Side-chain swaps in a minibinder against a Methanospirillum DUF4258 protein

A phenylalanine sat beside a proline in a loop of the target, a DUF4258 domain-containing protein from Methanospirillum. A 70-residue helical minibinder was modelled against this loop and the neighbouring strands and helix. All structures and binding effects here were computed, not measured, and may be mistaken.

Target sequence: MAIDVSGKKFITTIHAYQKMMERSILKEDVVICIKDGTIIRTYDDSKPFPAYLVSHVCKNRTIHVTYAINEAEETIVIITAYEPDPLLWDETYTYKVKK

Starting binder: DEDEEEAEIRLEYLQAVAYYMMERGNGDVRKLLEQFKEAVEKLPPHKREKWERIYRELKAYVRRWLRRRR

Backbone model:
Amino acid sequence: MAIDVSGKKFITTIHAYQKMMERSILKEDVVICIKDGTIIRTYDDSKPFPAYLVSHVCKNRTIHVTYAINEAEETIVIITAYEPDPLLWDETYTYKVKK
Amino acid sequence: DEDEEEAEIRLEYLQAVAYYMMERGNGDVRKLLEQFKEAVEKLPPHKREKWERIYRELKAYVRRWLRRRR
């Protein structure tokens, strides 16, 4: 399933940007992940904006990105981005492994 | 567990959207802050200290933002 993000502005807050920097994740890589990645979680009922978690392999590593869509402003709000721990996720980085 | 994961995802969402709304200059940020506090109170004790600190930081920021709007 894919969300249409074409033509939308990608916004990060100062706080989210600081977390990306601490994790050595570039905004441009996050944007690629949102555009080309696979949605692995949907939060359609989140208020005020729906949100999604996507997974994508970028530069030989998997990145997970959570974002929200403000459809009225044609804006994507970057919430968080991280490199998932391979010990906590299955081989597809879609489901957490049970321990 | 899965409930803890979903709770933390919701907290990250509420934090980010609150900051986004304040940067845009509008939105019902007080409602988001209340929802954040409620979500922190539902966390198990070992997760609560981290998110209570984040809540206090967010609350202080929201209060300053509301004063600047006058």

The binder's first helix formed the starting interface. Swaps always refer to binder positions, and each trial was built on and compared with the best design so far.

Trial 1 swapped Q to A at position 15, M to L at 21 and R to L at 24. Predicted binding was essentially unchanged. Leucine 21 kept methionine's contacts with target P48 and F49. The hydrogen bond from position 15 to target H15 disappeared, though binder E12 formed one instead. The salt bridge from 24 to target E73 also went, suggesting it was dispensable here. The starting design was kept.

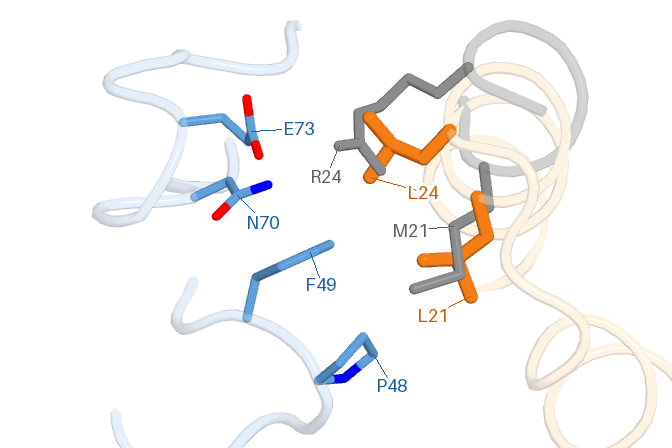
M to L at 21 and R to L at 24 near target P48, F49, N70 and E73, with old side chains gray, new ones orange and target residues blue. Here and below, any dashes link polar atoms that lie close in one sampled model; the text counts only contacts that most of the models share.

Trial 2 changed I to V at position 9, A to D at 16, Y to R at 20 and L to M at 32. The modelled interaction got much weaker, and the binder took a different pose. Binder Y20 had rested against target I11, F49, T75 and V77 and hydrogen-bonded to N70, whereas arginine only paired with E73. Aspartate 16 lost alanine's contact with target I79. Charges probably suited this largely nonpolar surface poorly.

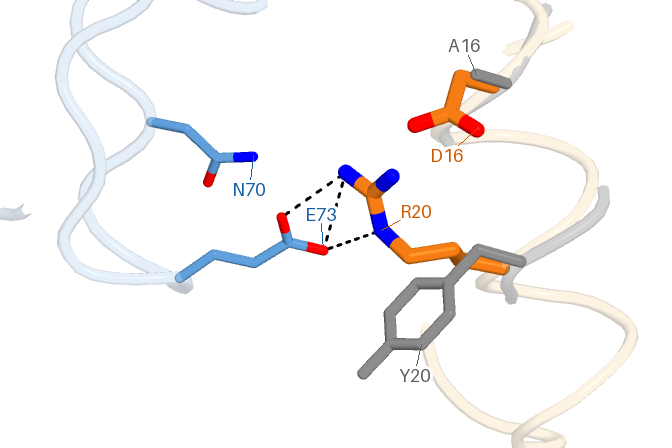
Y to R at 20 and A to D at 16 near target N70 and E73, with the old binder laid onto the new pose.

In trial 3, Y to W at position 13, Q to L at 15 and Y to N at 20 were predicted to weaken binding greatly. The binder could not be placed reliably. Its Y13 had nestled among target S46, K47, F49, A51, A68 and I79, hydrogen-bonding to the backbone of K47 and F49. Tryptophan is bulkier and lacks the hydroxyl, while asparagine at 20 offers little nonpolar surface, so either could have contributed.

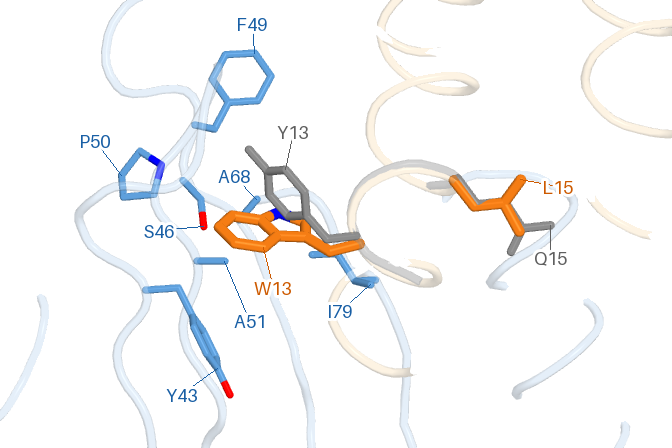
Y to W at 13 and Q to L at 15 near target Y43, S46, F49 and I79, with the variant laid onto the earlier pose.

Trial 4 combined E to I at position 5, A to F at 16, Y to H at 20 and L to V at 32. Predicted binding fell sharply. Phenylalanine 16 reached target T13, F49, V77 and I79, but histidine 20 retained only F49. The pose shifted, and binder Q15 and Y19 lost target H15. A large ring at 16 may have crowded the helix out of position.

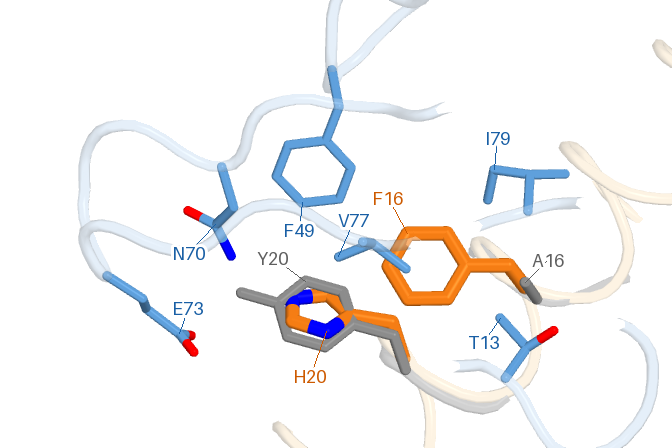
Y to H at 20 and A to F at 16 near target T13, F49, V77 and I79, with the old binder laid onto the new pose.

Trial 5 swapped A to T at position 16, Y to F at 19 and R to K at 24, leaving predicted binding about the same. Threonine added a hydrogen bond to the backbone of target I79. Phenylalanine still met target T13 and H15, and lysine preserved the salt bridge to E73. These modest changes were tolerated but not carried forward.

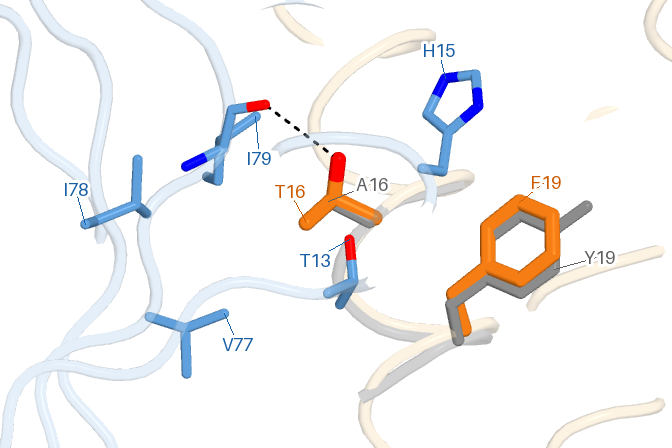
A to T at 16 and Y to F at 19 near target T13, H15 and I79.

Trial 6 brought E to D at position 12, Y to W at 20 and E to W at 23. The modelled interaction weakened greatly. Aspartate 12 traded target T80 for a salt bridge with K19. Tryptophan 20 still covered target F49 and V77 but made no hydrogen bond to N70, and tryptophan 23 lost glutamate's bond to the backbone of target I14. Extra bulk apparently could not replace those polar contacts.

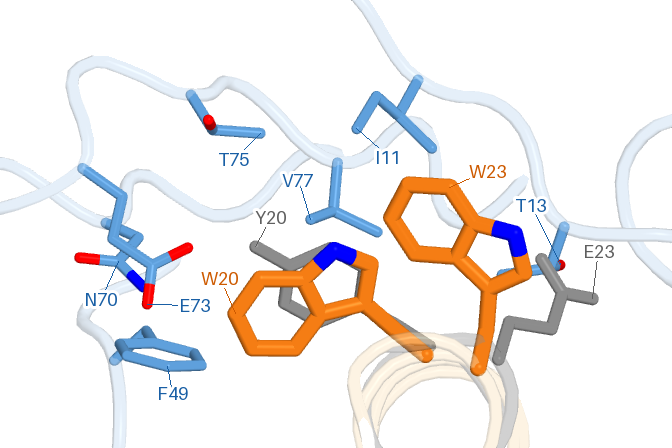
Y to W at 20 and E to W at 23 near target I11, F49, N70 and V77.

In trial 7, the swaps were E to R at position 6, E to F at 12, Y to H at 20 and E to R at 23. Predicted binding was reduced, with the binder in another pose. Arginine 6 formed a salt bridge with target D45, and phenylalanine 12 met H15 and I79. However, histidine 20 touched only target I11 and arginine 23 had no lasting partner, losses that may have outweighed the gains.

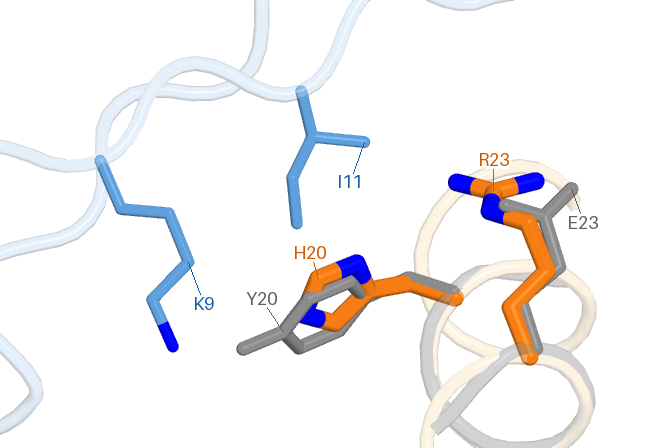
Y to H at 20 and E to R at 23 near target K9 and I11, with the old binder laid onto the new pose.

Trial 8 changed E to D at position 12, V to I at 17, N to S at 26 and L to M at 32. Predicted binding improved. Isoleucine, slightly larger than valine, kept the contacts with target P48 and F49, while methionine reached from the second helix to P48, which leucine had only grazed. Aspartate 12 merely brushed the target, and position 26 stayed clear of it. Fuller coverage of the loop was a plausible reason, though no swap was isolated. This became the best design so far.

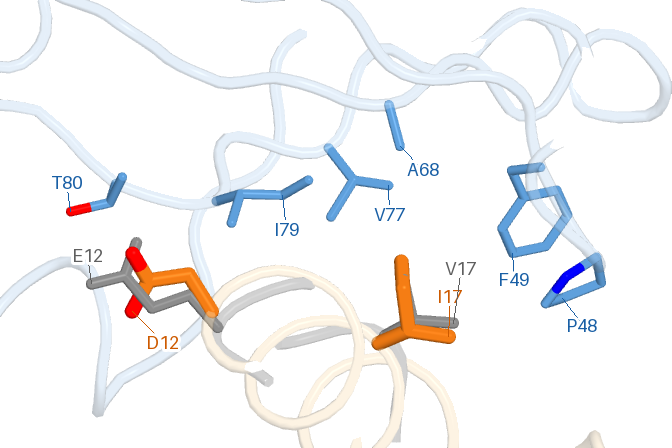
V to I at 17 and E to D at 12 near target P48, F49, I79 and T80.

Trial 9 swapped Q to A at position 15, A to S at 16 and R to L at 48, and the modelled interaction got stronger. Serine kept alanine's contact with target I79 and added hydrogen bonds to its backbone and to T13. Alanine 15 still touched target H15, while binder D12 took over the hydrogen bond to it. Position 48 remained off the interface. A small hydroxyl seemed to suit position 16, although threonine had brought no gain alongside other swaps. All three swaps were carried forward with those of trial 8.

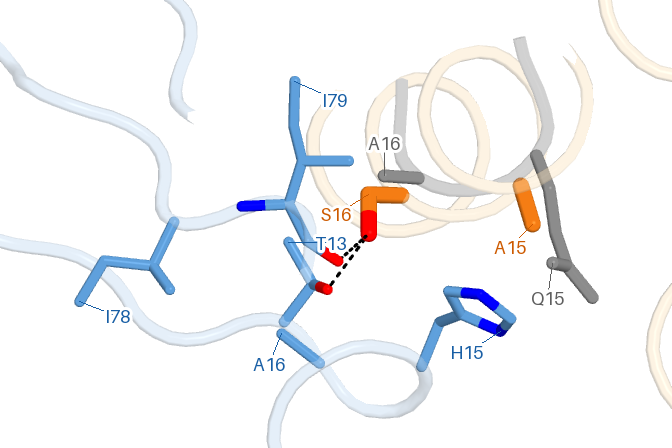
A to S at 16 and Q to A at 15 near target T13, H15 and I79.

Trial 10 made the swaps D to S at position 1, E to V at 2, E to P at 6 and Y to I at 19. Predicted binding hardly moved. Proline lost glutamate's salt bridge to target R41 and hydrogen bond to Y43, and isoleucine traded target I14 and H15 for T13. The binder's first residues found new partners, including target E83 and W89, which perhaps compensated. The trial 9 design was retained.

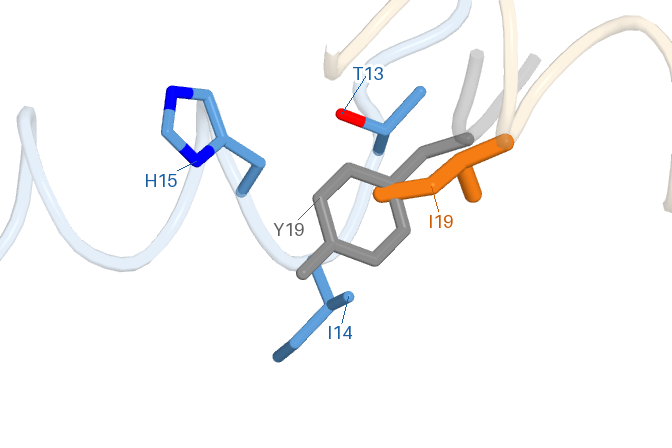
Y to I at 19 near target T13, I14 and H15.

In trial 11, Y to F at position 13, I to L at 17, E to F at 23 and Y to M at 61 were predicted to weaken binding severely. No dependable placement emerged. Phenylalanine lacks the hydroxyl with which binder Y13 could bond to the target loop's backbone, making that swap a likely contributor. Position 17 had also touched this loop, and 61 had touched target I14, so the cause remained uncertain.

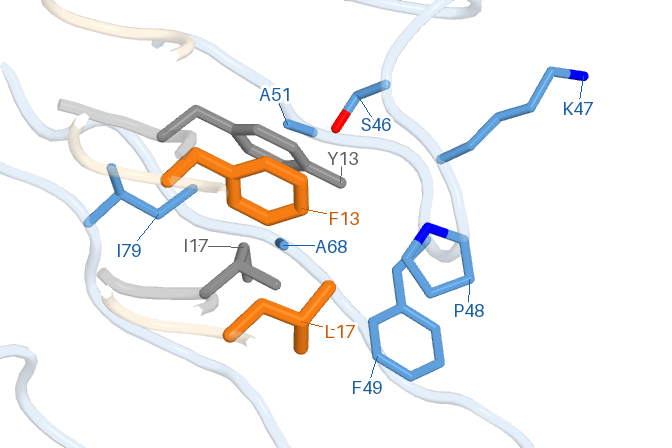
Y to F at 13 and I to L at 17 near target K47, P48, F49 and I79.

Trial 12 combined E to K at position 6, I to R at 9, Y to H at 13 and A to M at 15. Predicted binding was greatly reduced. Histidine kept the backbone hydrogen bonds to target K47 and F49 but no longer reached A51 or I79, suggesting that tyrosine's size mattered too. Lysine 6 lost target R41 and Y43, as might be expected of a positive charge facing an arginine. Positions 9 and 15 kept their partners.

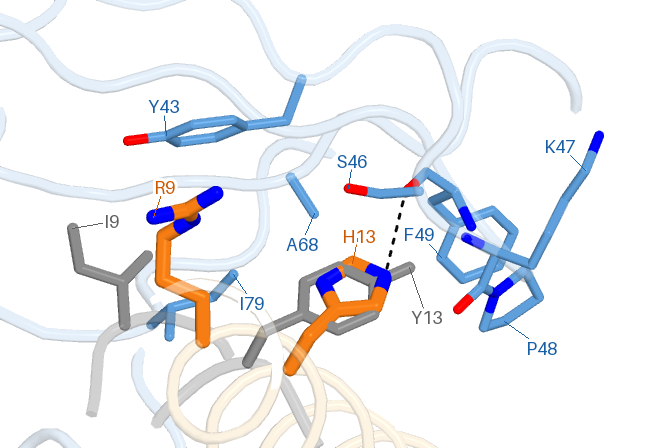
Y to H at 13 and I to R at 9 near target Y43, S46, K47, F49 and I79.

Trial 13 swapped M to L at position 21, V to L at 40 and Y to H at 61, with no clear change in predicted binding. Leucine 21 touched target F49 instead of P48, preserving a nonpolar contact with the loop. Position 40 stayed away from the target, and histidine 61 loosened the contact with target I14. None was adopted.

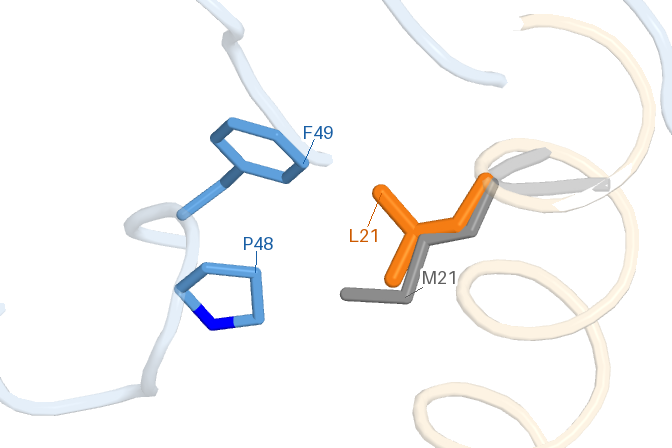
M to L at 21 near target P48 and F49.

Trial 14 changed D to E at position 12, A to Q at 15, I to V at 17 and E to M at 23. The modelled interaction got weaker. The first three swaps restored starting residues, and glutamine 15 replaced aspartate 12 as the hydrogen-bond partner of target H15. Valine still met the loop. Methionine 23 touched target T13, but binder S16 lost its bond to that residue, hinting that serine's fit depended on its neighbours.

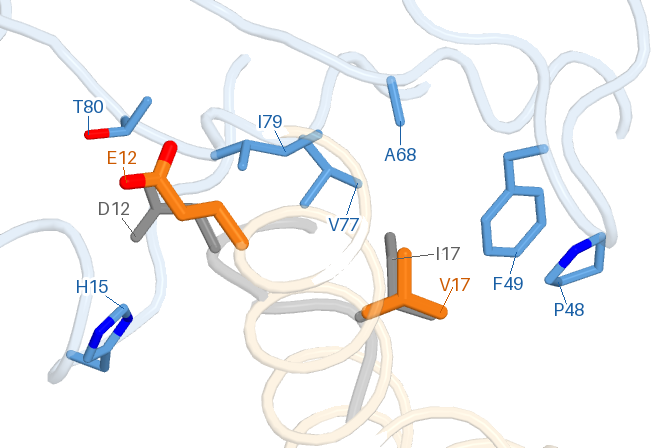
D to E at 12 and I to V at 17 near target H15, P48, F49 and T80.

In trial 15, D to Q at position 1, E to M at 6 and Y to N at 20 sharply reduced predicted binding. The binder's position became uncertain. Methionine could not reproduce the salt bridge to target R41, and asparagine was probably too short and polar to cover F49, T75 and V77 as tyrosine had.

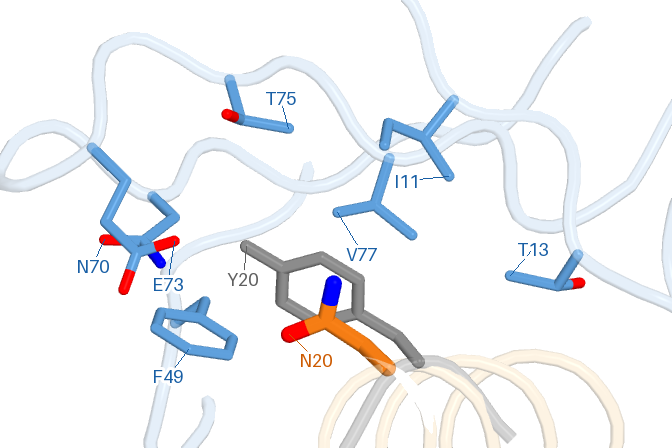
Y to N at 20 near target F49, N70, T75 and V77, with the variant laid onto the earlier pose.

Trial 16 swapped S to D at position 16, Y to Q at 19, Y to R at 20 and R to I at 24. The modelled interaction became far weaker, and no trustworthy complex was found. As in trial 2, charged side chains replaced residues that had faced target I79, F49 and V77, probably a poor match. The swaps also removed the ring beside target H15 and the charge that had paired with E73.

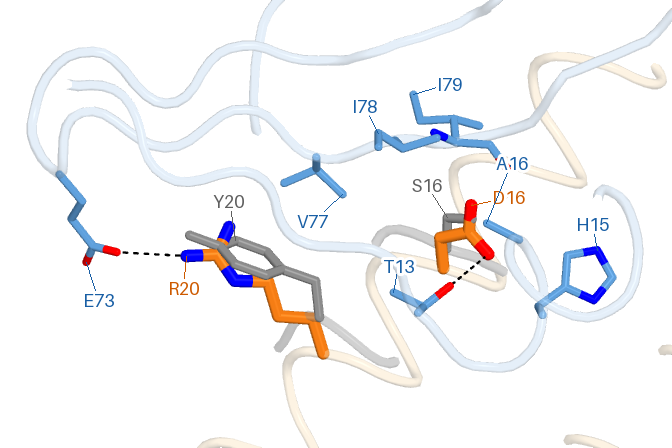
Y to R at 20 and S to D at 16 near target T13, E73, V77 and I79.

The best design overall came from trial 9, with a confidently modelled interface and better predicted binding than the start. It carried D12, A15, S16, I17, S26, M32 and L48.

Final binder: DEDEEEAEIRLDYLASIAYYMMERGSGDVRKMLEQFKEAVEKLPPHKLEKWERIYRELKAYVRRWLRRRR

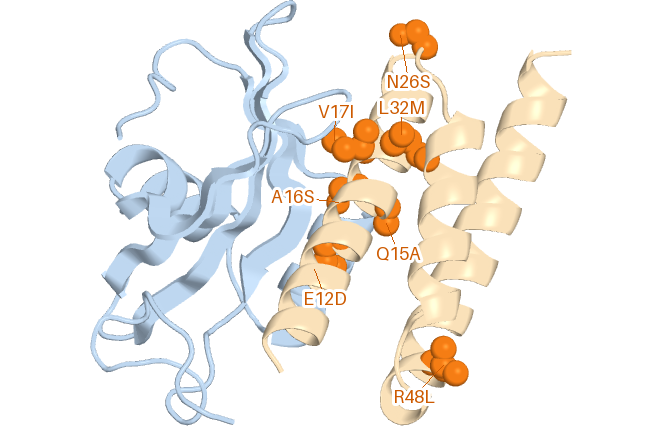
The whole final complex, with the target pale blue, the binder pale orange and side chains that differ from the start as orange spheres.

Against this target, the predictions favored tyrosine at binder positions 13 and 20, where a ring covered nonpolar surface and a hydroxyl could bond to the loop backbone or to target N70. Every variant replacing either had weaker predicted binding, though always alongside other swaps. Between them, position 16 suited a small residue, with serine bonding to target T13 and I79. Aspartate or a bulky ring there was disfavored.

The predictions also favored nonpolar side chains at binder positions 17, 21 and 32 around target P48 and F49, and aspartate 12 with alanine 15 beside target H15. Glutamate 6 suited target R41 and Y43 but was not indispensable, and positions 19 and 24 tolerated some variation. The main things to avoid were charge or extra bulk at 16 and 20, and giving up either central tyrosine for new contacts elsewhere.